Side-chain replacements in a nanobody designed against a monooxygenase

The target was a monooxygenase from Alphaproteobacteria.

Target sequence: MPVILQVNYTPSDKQSRQAPQDRIESAKAIAKLPGLLWKVWIEDSASNTRGGIYLFENLDSAKAWGDGVLATRLAEGGGSDVSIRYFDVNEEPSVITRAPLAQLLQAA

Starting nanobody, numbered sequentially along the chain: QLQLVESGGGLVQAGGSMRLSCAASGTGSFYYGGWHRQAPGKQRELVAKILKDVTEYDDSVKGRFTISRDNTKNTVYLQMNSLKVEDTAVYYCAALVRVSYMELYWGQGTQVTVSS

Predicted starting complex, target first:
């Protein structure tokens, strides 16, 4: 059962000052996570919100990251309004609207 | 809404002890607890953390500070012994709590002043 991990946070001053290259290095590491199919990096300047939408193959792989290293990093980063949420993908309607789930089918 | 309420701060002489408490008001499951501190002109820094029963400490407080929790009271504690003037700071608790989903909460901050 594919799972969306949705992460939102308001960055601390330290997190806000991270260089763009630091995000690229983080993305390279995240790309190697077991069970990750893709991540969309999201931000909204109006609310000073950063985050990510991840698609994982299953809940176990999503929680291995989201409840593990990610949770600890977010708690230690000094930011606020941190949320970490897991959603099952409602596959049939998502496919109708062309959600990018094809990698799951190819991996099976 | 869940709030973290800190207590136990104040003035103490160097070499003394103090215990900080951080209680969650409301329902939810504690997942992670941490204490941060911010001295004047300094950035906020992590002092101690507890995830399940595993604890970790900043080197500057190892052997002197102990973090613990009581899940029945949704409370995290920081026992501070052998206090030094350098420990003077505002102390903030942080917690990951799962109500419907996991969120990070911060306490309001409590002043700890260590006098020589």
């Amino acid at each position: 059962m594919p799972v969306i991990l949705q992460v939102n946070y308001t960055p601390s001053d330290k997190q806000s000052r991270q260089a763009p290259q630091d995000r690229i290095e983080s993305a390279k590491a995240i790309a190697k996570l077991p069970g990750l199919l893709w991540k969309v990096w999201i931000e909204d300047s109006a609310s000073n919100t950063r985050g990510g939408i991840y698609l994982f193959e299953n809940l176990d792989s999503a929680k291995a990251w989201g409840d593990g290293v990610l949770a600890t990093r977010l708690a230690e980063g000094g930011g606020s309004d941190v949320s970490i949420r897991y959603f099952d993908v409602n596959e049939e309607p998502s496919v109708i609207t062309r959600a990018p789930l094809a990698q799951l089918l190819q991996a099976a | 809404q869940l709030q973290l309420v800190e207590s136990g701060g104040g003035l103490v002489q160097a070499g003394g002890s103090m215990r900080l408490s951080c209680a969650a008001s409301g329902t939810g499951s504690f997942y992670y607890g941490g204490w941060h501190r911010q001295a004047p002109g300094k950035q906020r820094e992590l002092v101690a953390k507890i995830l399940k029963d595993v604890t970790e400490y900043d080197d500057s407080v190892k052997g002197r500070f102990t973090i613990s929790r009581d899940n029945t009271k949704n409370t995290v504690y920081l026992q501070m012994n052998s206090l030094k003037v350098e420990d003077t700071a505002v102390y903030y608790c942080a917690a990951l709590v799962r109500v419907s989903y996991m969120e990070l909460y911060w306490g309001q901050g409590t002043q700890v002043t260590v006098s020589s």

All structures and binding effects described here came from computational prediction, and none was measured in a laboratory.

The first design carried L104I in the binder's CDR3 loop, and the replacement was predicted to be deleterious. In the starting nanobody, L104 lay against target A75 and V82 and shared a backbone hydrogen bond with V82. With isoleucine, the binder could not be placed reliably. Isoleucine is about as hydrophobic as leucine but branches nearer the backbone, suggesting that shape mattered. The starting sequence remained the parent, the best design so far.

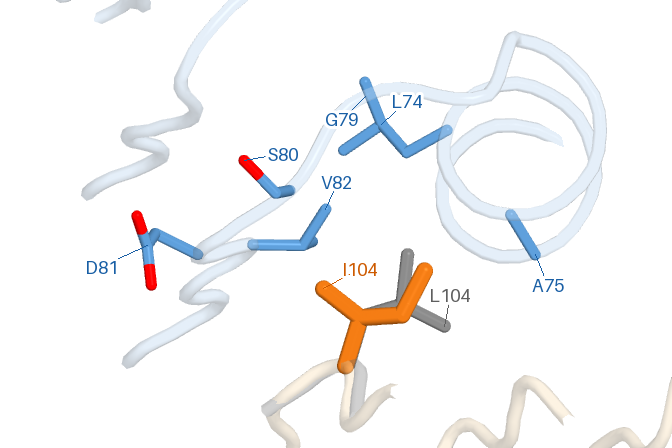
Binder L104I beside target L74, A75 and V82, with the old side chain gray, the new one orange and target residues blue. The close-ups each come from a single predicted structure, whose polar contacts are dashed; the discussion ignores those that don't recur across predictions.

K49R/L104I was also predicted to be deleterious. Binder K49, in CDR2, had rested against target E76 and formed a salt bridge with it. Arginine keeps the positive charge, but this design gave no dependable binding arrangement in which to check the bridge. Since L104I was unfavorable alone, the effect of K49R stayed unknown.

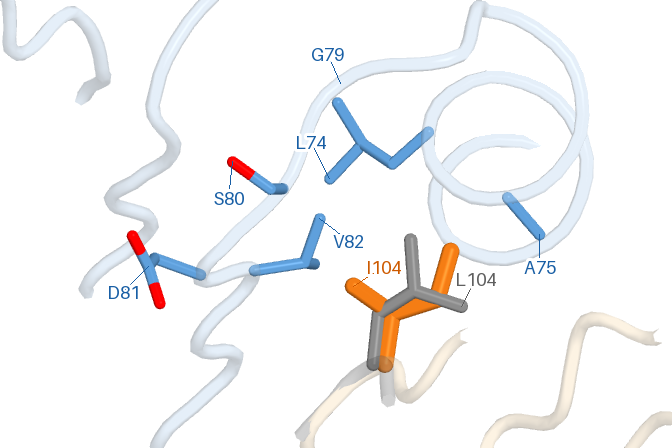
The L104I replacement of this pair, with target L74, A75, G79 and V82.

For L96F, in CDR3, the predicted effect was deleterious. Binder L96 had covered A71 and A75, two alanines on one face of a target helix. With phenylalanine the docking became uncertain, perhaps because a larger, rigid ring could not sit as closely against that helix.

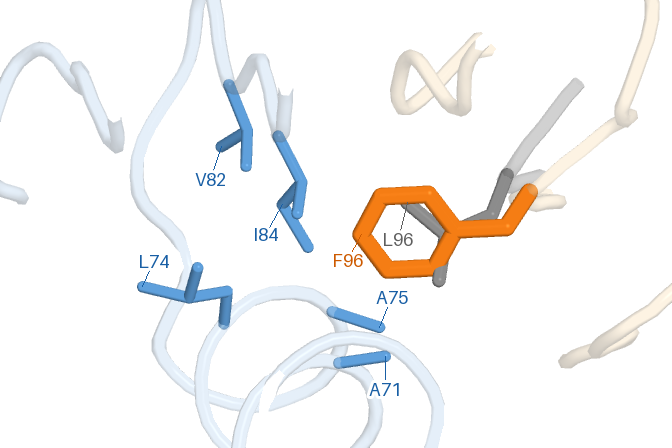
Binder L96F near target A71, L74, A75, V82 and I84.

V99G, also in CDR3, was predicted to be beneficial and became part of the parent. Neither valine nor glycine made a consistent target contact. Elsewhere, binder Y32 gained a hydrogen bond to target E76, while binder R98 came near target K63, a normally unfavorable meeting of positive charges. Glycine allows backbone angles that valine resists, so it may have helped indirectly by letting the loop settle differently.

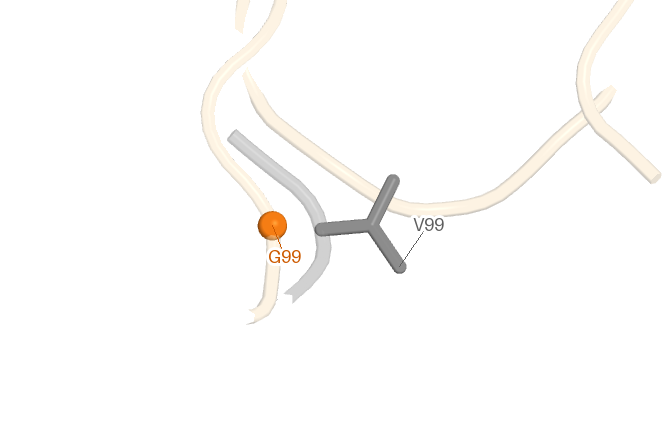
Binder V99G, with no target residue close enough to be drawn.

In CDR1, Y31H was predicted to be strongly beneficial and was carried forward. Histidine did what tyrosine had done, leaning on target D67 and hydrogen bonding to its backbone. The neighboring binder residue Y32 gained contact with target T72. The smaller ring may have let CDR1 fit the helix better, although the contacts alone hardly explained so large a gain.

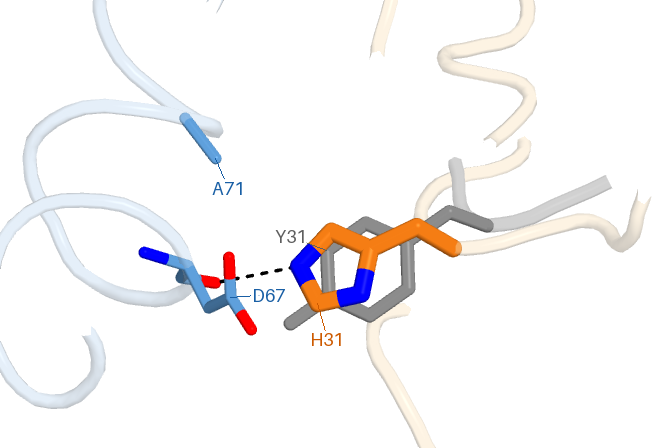
Binder Y31H beside target D67 and A71.

The next design, L104Y, was predicted to be strongly deleterious. Where binder L104 had nestled against target A75 and V82, tyrosine left the complex without a well-defined arrangement. Its bulky ring and polar hydroxyl plausibly suited this nonpolar patch poorly. Together with L104I, this pointed to a site selective for leucine's shape.

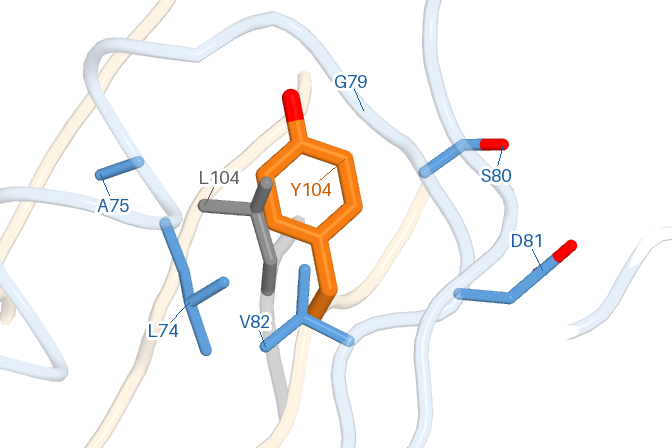
Binder L104Y with target L74, A75, G79 and V82.

H31Y/M102L had a strongly deleterious predicted effect. Binder position 31 kept its contacts with target D67, and in CDR3, L102 retained methionine's packing and backbone hydrogen bond with target I84. Binder Y32, however, lost contact with target T72. Undoing the valuable Y31H replacement could have accounted for the decline, so leucine at 102 could not be judged separately.

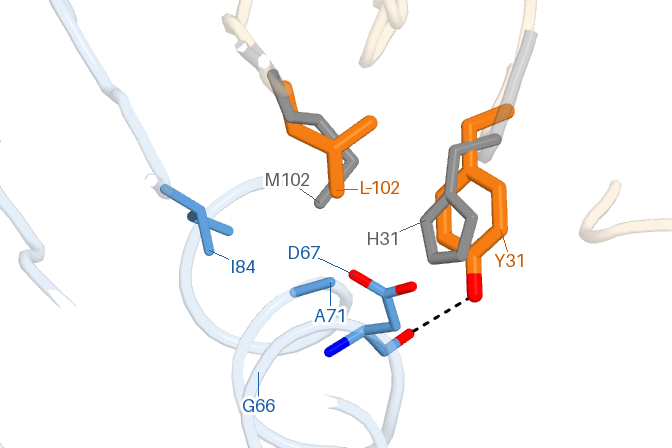
Binder H31Y and M102L with target G66, D67, A71 and I84.

H31Y/Y101R was likewise predicted to be strongly deleterious. In the parent, H31 had engaged target D67, and Y101 in CDR3 had lain across target strand residues S83 and R85. The new design had no trustworthy placement. An arginine near target R85 might have been repelled, but the simultaneous loss of H31 prevented a clean test of that idea.

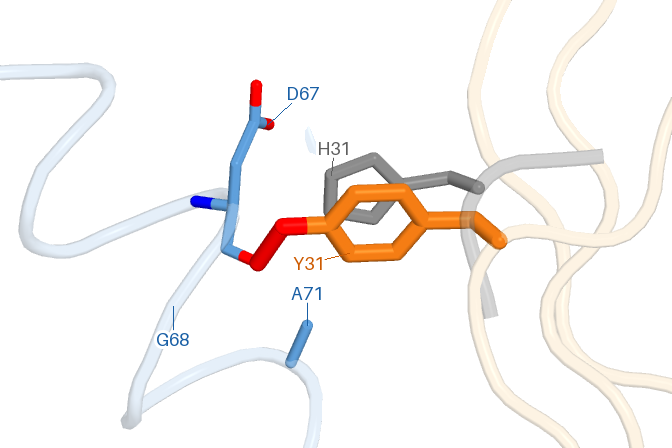
The H31Y replacement of this pair, with target D67, G68 and A71.

M102I, made alone, was predicted to be strongly deleterious. Isoleucine still touched target I84 and kept the backbone hydrogen bond to it, while binder Y32 lost its contact with target T72. These small differences did not fully explain the result. Possibly the flexible, unbranched methionine filled the space beside I84 in a way that a shorter side chain could not.

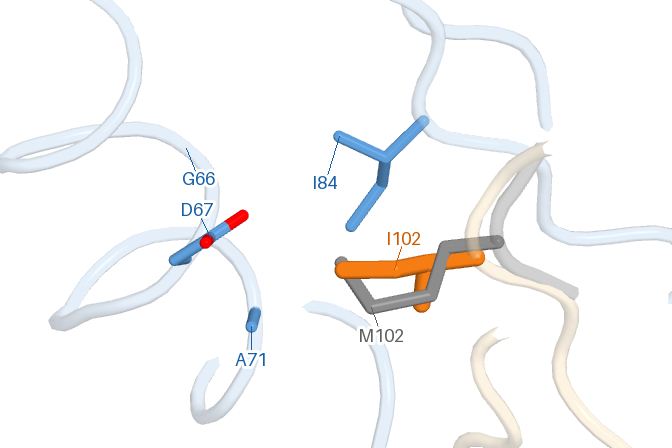
Binder M102I near target G66, D67, A71 and I84.

The prediction for Y101W/E103H was neutral, and the parent was kept. Binder W101 preserved tyrosine's contacts with target S83 and R85 and also reached target Q6. Binder H103 settled against S83, whereas glutamate had only grazed target V82 and S83. Extra contact thus brought no net advantage, though opposing effects of the two replacements could not be excluded.

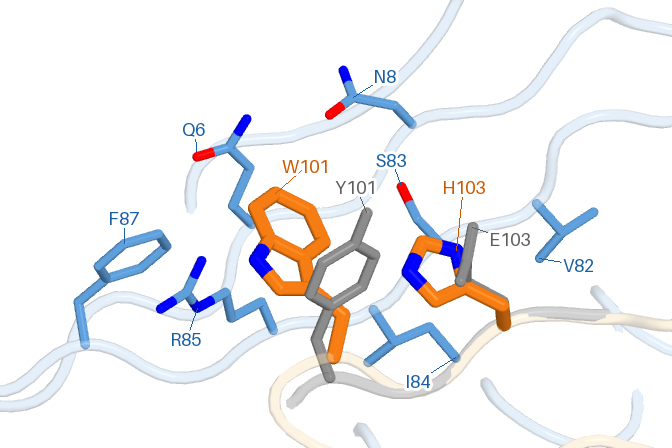
Binder Y101W and E103H with target Q6, V82, S83 and R85.

V97I/E103R, a pair within CDR3, was predicted to be beneficial, and this design became the parent. Binder position 97 had no stable target contact with either side chain, and R103 merely brushed target V82 and S83, as glutamate had. The contacts therefore did not explain the gain. Altered packing within the nanobody or the charge reversal might have contributed, but neither replacement was tested alone.

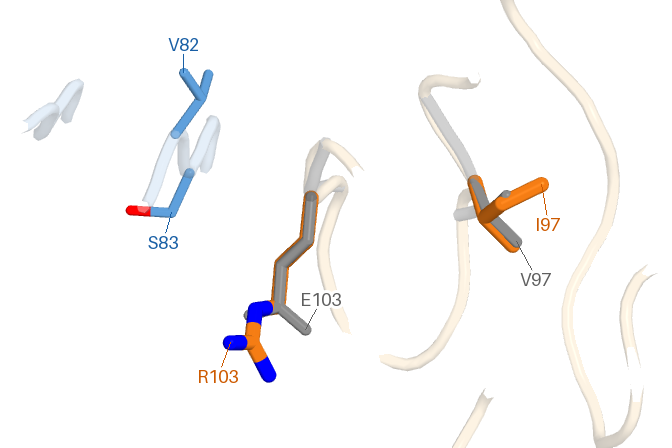
Binder V97I and E103R with target V82 and S83.

R98Q/R103D was predicted to be strongly deleterious. Binder R98, in CDR3, had formed a salt bridge with target D67 despite lying near target K63, and the uncharged glutamine made no lasting target contact. Binder D103 stayed at the fringe of target V82 and S83, while binder Y101 lost contact with S83. The missing salt bridge was a plausible cause, but returning a negative charge to position 103 may also have mattered.

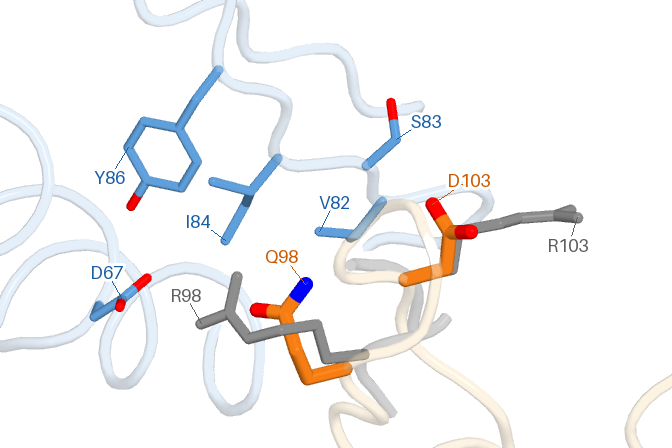
Binder R98Q and R103D with target D67, V82, S83, I84 and Y86.

For Y32N, in CDR1, the prediction was strongly deleterious. The parent's tyrosine had lain against target A75 and E76 and hydrogen bonded to E76. With asparagine, no reliable complex emerged. Asparagine can form hydrogen bonds too, but it probably lacked the reach and broad ring surface needed to do both jobs on this helix.

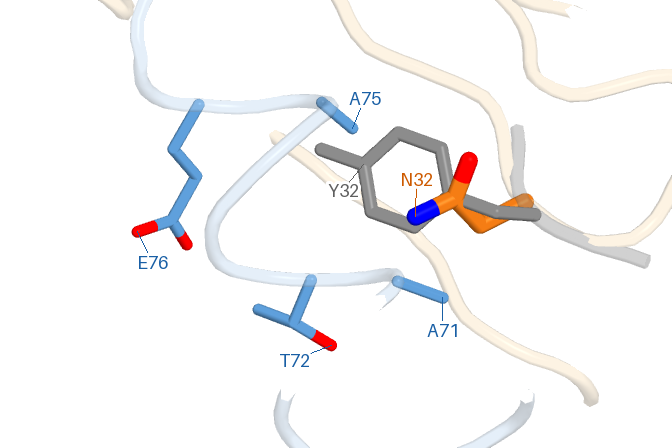
Binder Y32N beside target A71, T72, A75 and E76.

R98K was predicted to be deleterious. Lysine kept the salt bridge with target D67 and remained close to target K63, and binder M102 even gained contact with D67. The contacts gave no clear reason for the decline. Positive charge alone was apparently insufficient, and arginine's longer side chain and flat guanidinium group may have met the aspartate with better geometry.

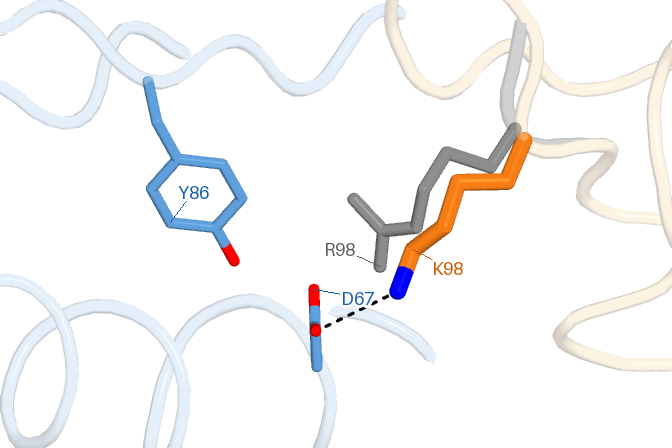
Binder R98K near target D67 and Y86.

L104I, repeated on the current parent, was predicted to be strongly deleterious. This time the binder could be placed, and I104 kept both the packing against target A75 and V82 and the backbone hydrogen bond with V82. Unchanged partners could not explain the loss, but it agreed with the earlier inference that the precise shape of this side chain mattered.

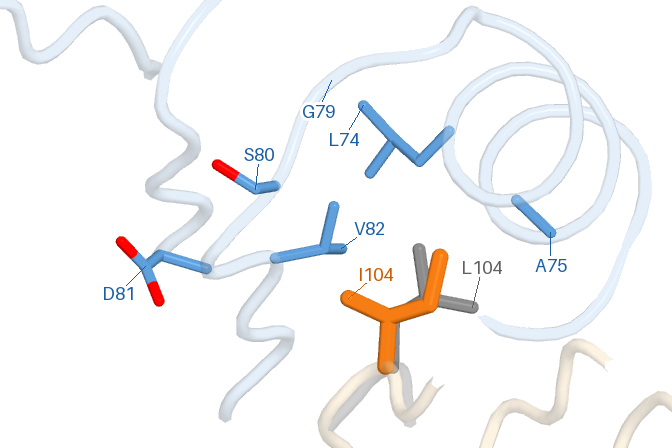
Binder L104I on this parent, with target L74, A75, G79 and V82.

M102S had a strongly deleterious predicted effect. Binder M102 had held target I84 through both its side chain and its backbone, and with serine the binder's position became uncertain. Serine offers the same backbone groups but little nonpolar surface. As with M102I, the result suggested that methionine's length helped support the pairing with the target strand.

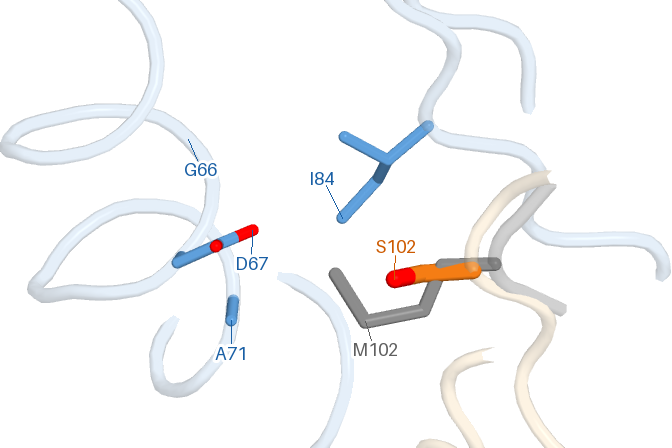
Binder M102S near target G66, D67, A71 and I84.

The best design overall carried Y31H/V97I/V99G/E103R, a combination predicted to be strongly beneficial relative to the starting nanobody.

Its sequence: QLQLVESGGGLVQAGGSMRLSCAASGTGSFHYGGWHRQAPGKQRELVAKILKDVTEYDDSVKGRFTISRDNTKNTVYLQMNSLKVEDTAVYYCAALIRGSYMRLYWGQGTQVTVSS

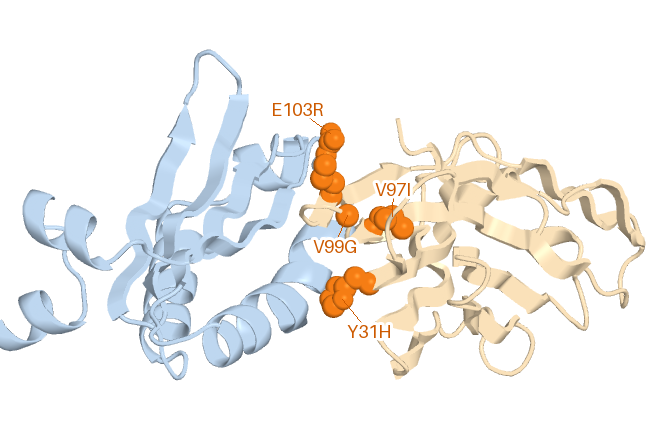
The whole final complex, with the target pale blue, the binder pale orange and the side chains that differ from the start as orange spheres.

The predictions favored a binder that engaged both the target's helical surface and the adjacent strand. At target D67, they preferred histidine over tyrosine at binder position 31, and arginine over lysine for the salt bridge from position 98. Farther along, they favored binder L96 against target A71 and A75, and binder Y32 for its combined packing and hydrogen bonding around target A75 and E76. Binder K49 and framework L46 also met E76, though neither was varied alone.

Along the strand, the predictions favored backbone hydrogen bonds to target I84 and V82, accompanied by methionine at binder position 102 and leucine at 104. An aromatic residue at binder position 101 covered target S83 and R85, with tryptophan tolerated in one paired replacement. Away from the main contacts, binder G99 was preferred, as were I97 and R103 taken together.

The binder replacements to avoid, by these predictions, were aromatic rings at 96 or 104, isoleucine at 102 or 104, short polar side chains at 32 or 102, and removal of both arginines at 98 and 103. Keeping the same charge, hydrophobicity or contact partners was often not enough, and side-chain shape appeared to matter as well.